The target, a GNAT family acetyltransferase from Halobacteriales: MPDRTPADVRVREARPDQHDAVAAVLDAAMLRTDALDDSLDRGDVLVAIAEDRLLGALVLVQEEDAGGEHRHVDAVAVRPNRRGQGIGSALVESALARCGPDERLTAAFDADVRPFYESLGFDIEVRDGRLFGVS

The starting design, a 74-residue minibinder: PRNLTEEEREERLEVFRERFQERYEQLAEQGDEEQAELVLEDFEELAPLVEAFLNGEPPEGFSSRFMRRFLAPP

In silico complex, binder last:
């Protein structure tokens, strides 16, 4: 059945001049903004926009493990009044679509969002009582 | 064992308020009134939940992330 994602919502790479708008969305989700400047400089921030309103954001950071460098979802946030409409899914799907076949994307999350990441193709690992998704 | 004093609750509410005030001012100074108004809307949505939590009346269904951020000391 069709998703509830509003048809007017678009996901795109954030412009550097959107820093404070992205930070405000992260604040409303009680997320840290420490990585935001560096990620914006790398083109690693995605925003969900309807008309001219920024509704959600996803911040990618670079990480390194035994498999080499990869991207990690540092934050994904949607404005309080817009949650439950598939905007978060659209953000993560867009991040996945920007990864090449040799690139991995990881995320860390609590158990209640595990089915969401599994439905997007992430393989699940457990580390220190936290769940990690690898795609 | 217990919780925040009234003074500690006031400090945490002020930190919450200041963060949103700073974002509002930044966006307004950039001429982005629409995004500044969205910050105000989000603050108004969240503030009663934070106030209830800080006054010792934690709302049902309060997200674990929100509680960890505002319940635990820095």
């Amino acid at each position: 059945m069709p998703d509830r994602t509003p048809a007017d919502v678009r996901v795109r790479e954030a412009r550097p001049d959107q820093h404070d708008a992205v930070a405000a969305v992260l604040d409303a989700a009680m997320l840290r903004t420490d990585a935001l400047d560096d990620s914006l400089d790398r083109g690693d921030v995605l925003v969900a926009i309807a008309e001219d309103r920024l509704l959600g954001a996803l911040v990618l950071v670079q990480e390194e493990d035994a498999g080499g460098e990869h991207r990690h979802v540092d934050a994904v946030a949607v404005r309080p009044n817009r949650r439950g409409q598939g905007i978060g899914s659209a953000l993560v799907e867009s991040a996945l679509a920007r990864c090449g076949p040799d690139e991995r994307l990881t995320a860390a999350f609590d158990a209640d969002v595990r089915p969401f990441y599994e439905s997007l193709g992430f393989d699940i690992e457990v580390r220190d009582g936290r769940l990690f998704g690898v795609s | 064992p217990r919780n925040l004093t009234e003074e500690e609750r006031e400090e945490r509410l002020e930190v919450f308020r200041e963060r949103f005030q700073e974002r509002y001012e930044q966006l307004a100074e950039q001429g982005d009134e629409e995004q500044a108004e969205l910050v105000l809307e989000d603050f108004e949505e969240l503030a009663p939940l934070v106030e209830a939590f800080l006054n010792g009346e934690p709302p049902e269904g309060f997200s674990s992330r929100f509680m960890r951020r505002f319940l635990a000391p820095p």

The site on the target has a nonpolar middle (A24, A28, M30 and P80), bordered by acidic D20, D27 and D110 and basic R53 and R79. The binder's first helix runs past target D20 and D27, its second faces R53, R79 and P80, and its third reaches M30 and D110.

All structures and binding outcomes here come from computation, not measurement. Each trial alters the best design so far, called the template, and is compared with it.

What do L46N + S64E + R68Q do to the starting design? Predicted affinity falls steeply. Binder L46, in helix 2, lies against target A28 and P80, while in helix 3 R68 forms a salt bridge with target D110 and S64 grazes it. Losing a nonpolar contact and adding negative charge near an aspartate could both hurt, but the variant cannot be placed reliably on the target.

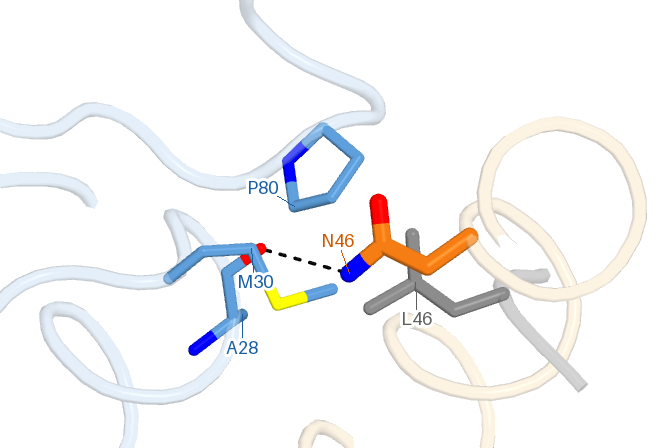
L46N beside target A28, M30 and P80, with the old side chain in gray, the new one in orange and target residues in blue. Only one of the repeated predictions is pictured each time, with dashes for its possible hydrogen bonds; a bond that most other predictions lack is treated as absent in the text.

How does the binder fare with R19N + F20H + L46K? It is a far poorer predicted binder. In the template's first helix, R19 pairs with target D27, and F20 covers target D27 and A28. The variant has no dependable binding geometry, though a lost charge pair and more polar side chains around A28 are plausible causes.

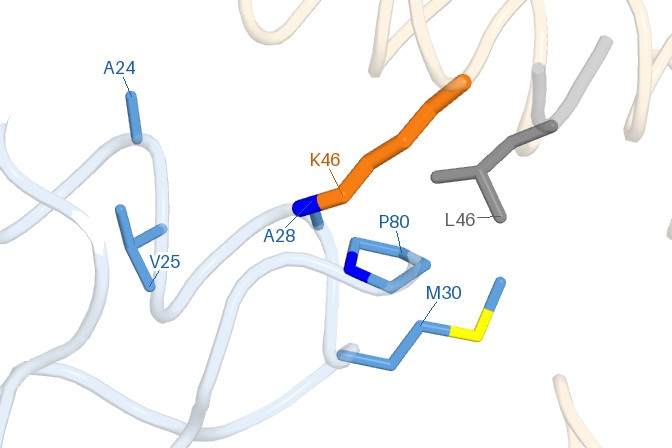
L46K among target A24, V25, A28, M30 and P80.

What about L27F + E37R + R69E? This set is predicted to stabilize the complex, and it becomes the template. In helix 1, F27 rests on target D20 and A24, where leucine met D20 and A21. Binder position 37 has no lasting contact before or after. E69 gives up the arginine's contact with target M30 and skims target R32, while binder L46 and V50 now reach M30. Better nonpolar packing may explain the gain, but no single substitution can claim it.

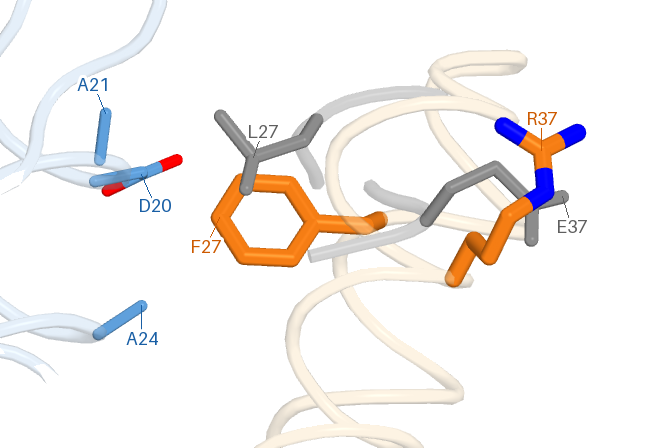
L27F + E37R, with target D20, A21 and A24.

What happens with the aromatic set R23F + L38F + F66W? It is expected to reduce affinity greatly. In the template, R23 lies across target A23 and A24 and bridges to D27, L38 leans on target R53 and R79, and F66 touches target L31. The new rings may crowd the interface, and phenylalanine cannot keep the salt bridge, but the variant's placement is too uncertain to tell.

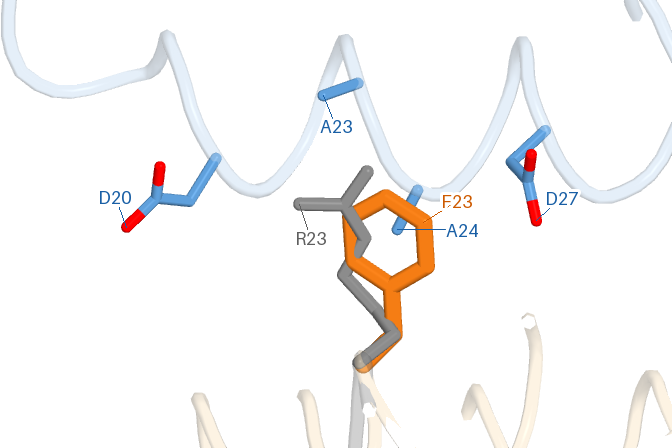
R23F near target D20, A23, A24 and D27.

How does E69H + F70Y, in helix 3, affect the complex? It is predicted to destabilize it severely. Binder F70 spans target D27, M30, L31 and R32, whereas Y70 keeps only M30 and L31. Binder position 69 trades a faint touch on target R32 for one on D110. The tyrosine hydroxyl may fit poorly here, although removing the glutamate could also matter.

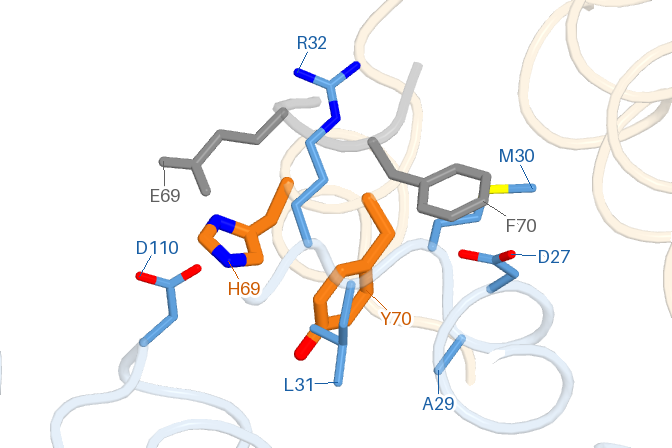
E69H + F70Y, with target D27, M30, L31, R32 and D110.

What comes of introducing glutamates with Q35E + R65E? Predicted affinity drops sharply. E35, in helix 2, gains a salt bridge to target R79. In helix 3, however, R65's backbone hydrogen bond to target D110 gives way to a glancing contact, and binder L46 leaves target M30. Repulsion between binder E65 and target D110 may outweigh the new bridge.

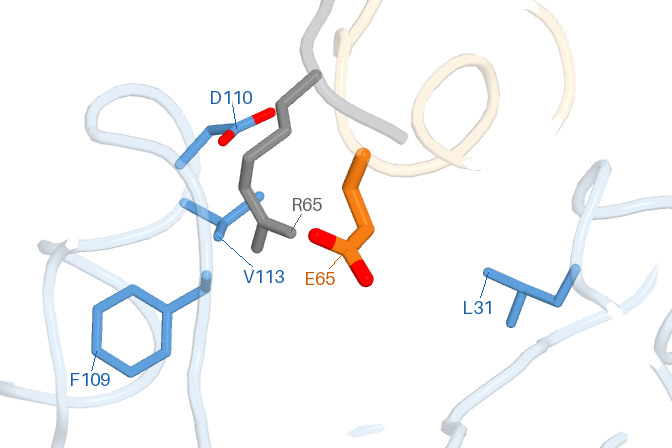
R65E near target L31, F109, D110 and V113, with the old binder laid onto the new pose.

Where does Q26E + F27L + Q30R, in helix 1, lead? To a much poorer predicted binder. R30 replaces a hydrogen bond to target D20 with a salt bridge, but E26 puts a negative charge beside that same aspartate, and L27 trades target A24 for A21. The binder shifts, and its loop residues G61 and F62 lose target R83. Charge repulsion is one possible trigger.

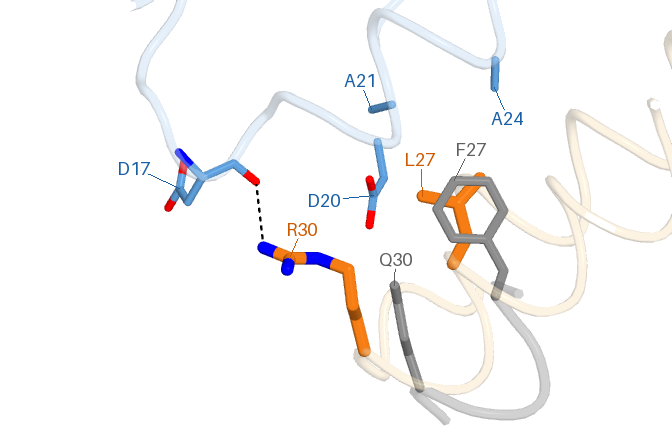
F27L + Q30R beside target D17, D20, A21 and A24.

What is the effect of E45A + F66H? Predicted affinity rises, and both substitutions join the template. Binder position 45 still sits on target P80, and position 66 on target L31. Elsewhere, binder R19 regains packing against target D27, while binder S64 loses a backbone hydrogen bond to target D110. Alanine may suit the nonpolar proline ring better than glutamate does, but the contacts offer no clear explanation.

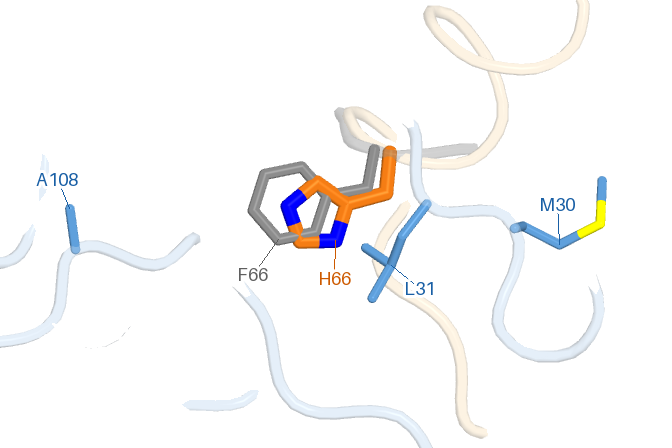
F66H with target M30, L31 and A108.

How does A45I + A72E compare? Predicted affinity is essentially unchanged, so the template stays. The larger I45 reaches target N81 as well as P80, and binder loop position 72 only brushes target R32 in either form. Extra contact here brings no evident benefit.

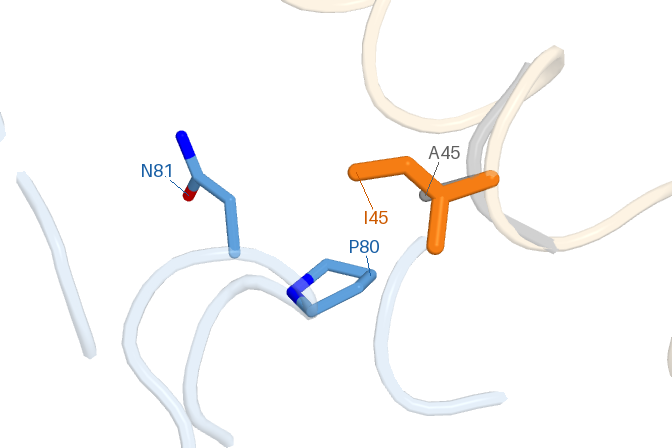
A45I next to target P80 and N81.

And Q26Y + S64K? The variant is about an equal predicted binder and is not kept. Y26 packs against target D20 and hydrogen bonds to it, as the glutamine does, although binder Q30 loses its own bond there. K64 lacks the serine's backbone hydrogen bond to target D112, which suggests that this bond is dispensable or its loss is offset.

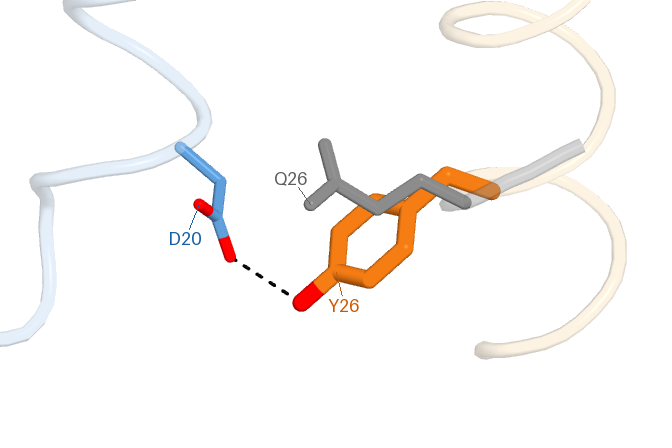
Q26Y beside target D20.

What follows from R23K + A45G + E69R? The combination is predicted to diminish binding greatly. K23 touches target D27 but loses the salt bridge and the packing on A23 and A24, so positive charge alone seems not to replace arginine. G45, a poor helix former, scarcely reaches target P80. R69 gains a hydrogen bond to the backbone of target M30 but sits near the like-charged target R32. Any of the three could contribute.

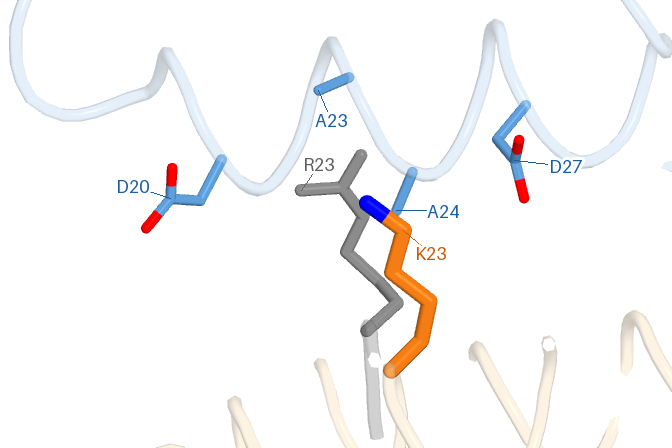
R23K with target D20, A23, A24 and D27.

How does the template respond to R23W + H66M + M67I? Predicted affinity holds roughly level, and the template is retained. W23 has no salt bridge, but it spreads over target D20, A23, A24 and D27 and hydrogen bonds to D27, which may compensate. In helix 3, binder position 66 moves from target L31 to M30, and position 67 stays on M30.

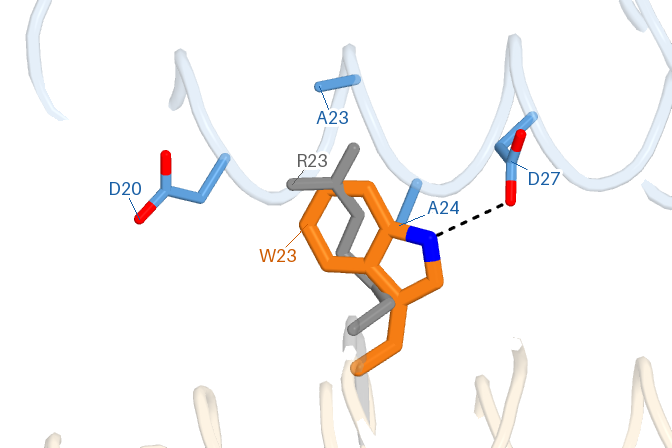
R23W with target D20, A23, A24 and D27.

What does V15E + H66K bring? A large fall in predicted affinity. In helix 1, E15 loses the valine's slight contact with target R32. K66 stays on target L31 and adds a hydrogen bond to the backbone of A29, but the neighboring binder loop suffers: G61 loses its bond to target R83, and F62 leaves target A29. That disturbance may cost more than the new bond returns.

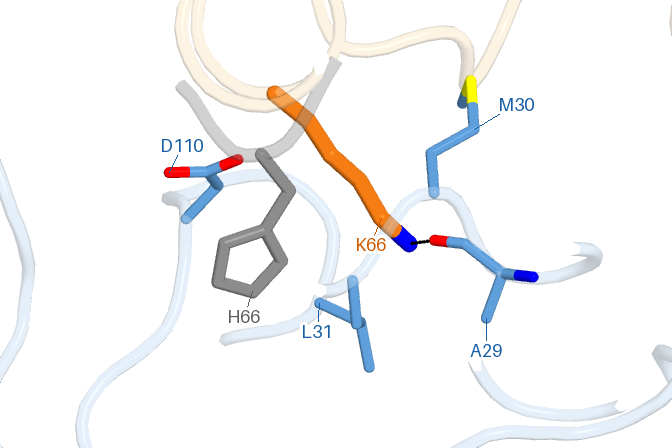
H66K near target A29, M30, L31 and D110.

What if helix 2 carries E41K + L46G? The pair is expected to reduce affinity. Binder E41 only grazes target N81, and K41 has no regular partner. Binder L46 nestles among target A28, M30 and P80, whereas glycine hardly reaches M30, and binder F16, F62 and L71 also lose that methionine. The missing leucine is the likelier cause, though it is not tested alone.

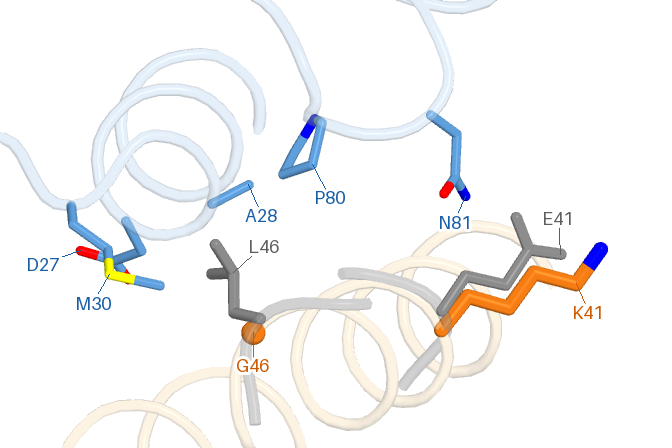
E41K + L46G, with target A28, M30, P80 and N81.

How do R19K + L38D + L46W play out? They are predicted to destabilize the complex strongly. D38 forms salt bridges with target R53 and R79, but binder E34 loses its bridge to R53. K19 gives up the arginine's pairing with target D27 and lies on M30, while W46 trades target M30 for A29. The new charge pairs apparently cannot offset the changes around target D27 and M30.

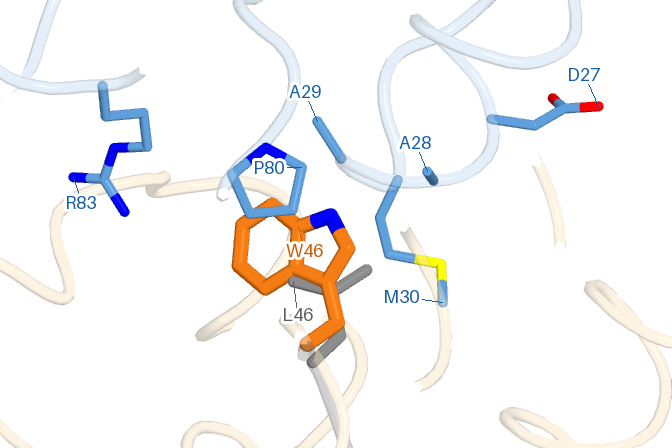
L46W among target A28, A29, M30, P80 and R83.

What do F27L + Q30R do when Q26 is left in place? Predicted affinity stays about the same, and the template stands. L27 again touches target D20 and A21, while R30 bridges to target D20 and hydrogen bonds to the backbone of D17. This points to Q26E as the liability in the earlier trial containing this pair, although the template has changed since then.

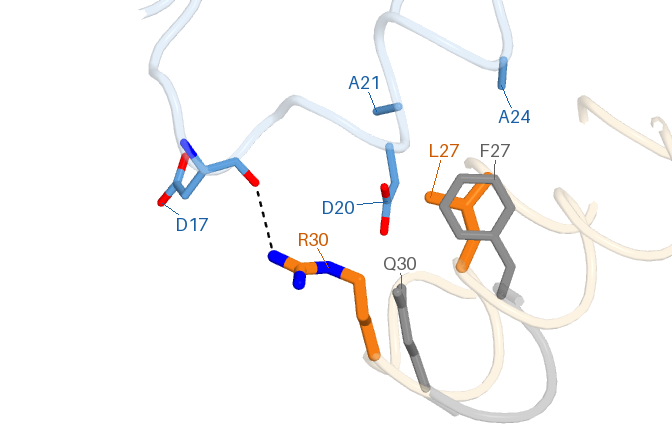
F27L + Q30R with target D17, D20, A21 and A24.

The best design overall, a far better predicted binder than the start, carries L27F + E37R + E45A + F66H + R69E: PRNLTEEEREERLEVFRERFQERYEQFAEQGDEEQARLVLEDFEALAPLVEAFLNGEPPEGFSSRHMREFLAPP

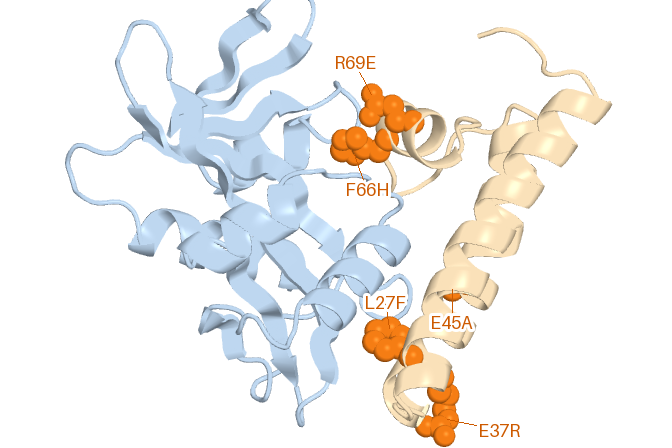
The whole final complex, with the target in pale blue, the binder in pale orange and side chains that differ from the start as orange spheres.

For this target, the predictions favor a nonpolar cradle around its M30, built from binder F16, L46, V50, F62, M67, F70 and L71. Leucine is preferred at binder position 46, where variants with polar, charged, tiny or bulky replacements all lose ground, and phenylalanine is preferred at 70. Substitutions always come in groups, so these preferences are inferences.

Around that center, the predictions favor binder R19 and R23 pairing with target D27, with F20 packed alongside. Tryptophan appears workable at 23, where it keeps both packing and a polar bond. Binder E34 and D42 meet target R53 and R79, with L38 against both arginines. Alanine or isoleucine at binder position 45 suits target P80, and histidine at 66 sits well on target L31. The binder stretch from G61 to R65 holds target R83, D110 and D112.

The features to avoid are acids facing target D20 or D110, glycine at the contact positions of helix 2, and new salt bridges that come at the expense of packing around target M30.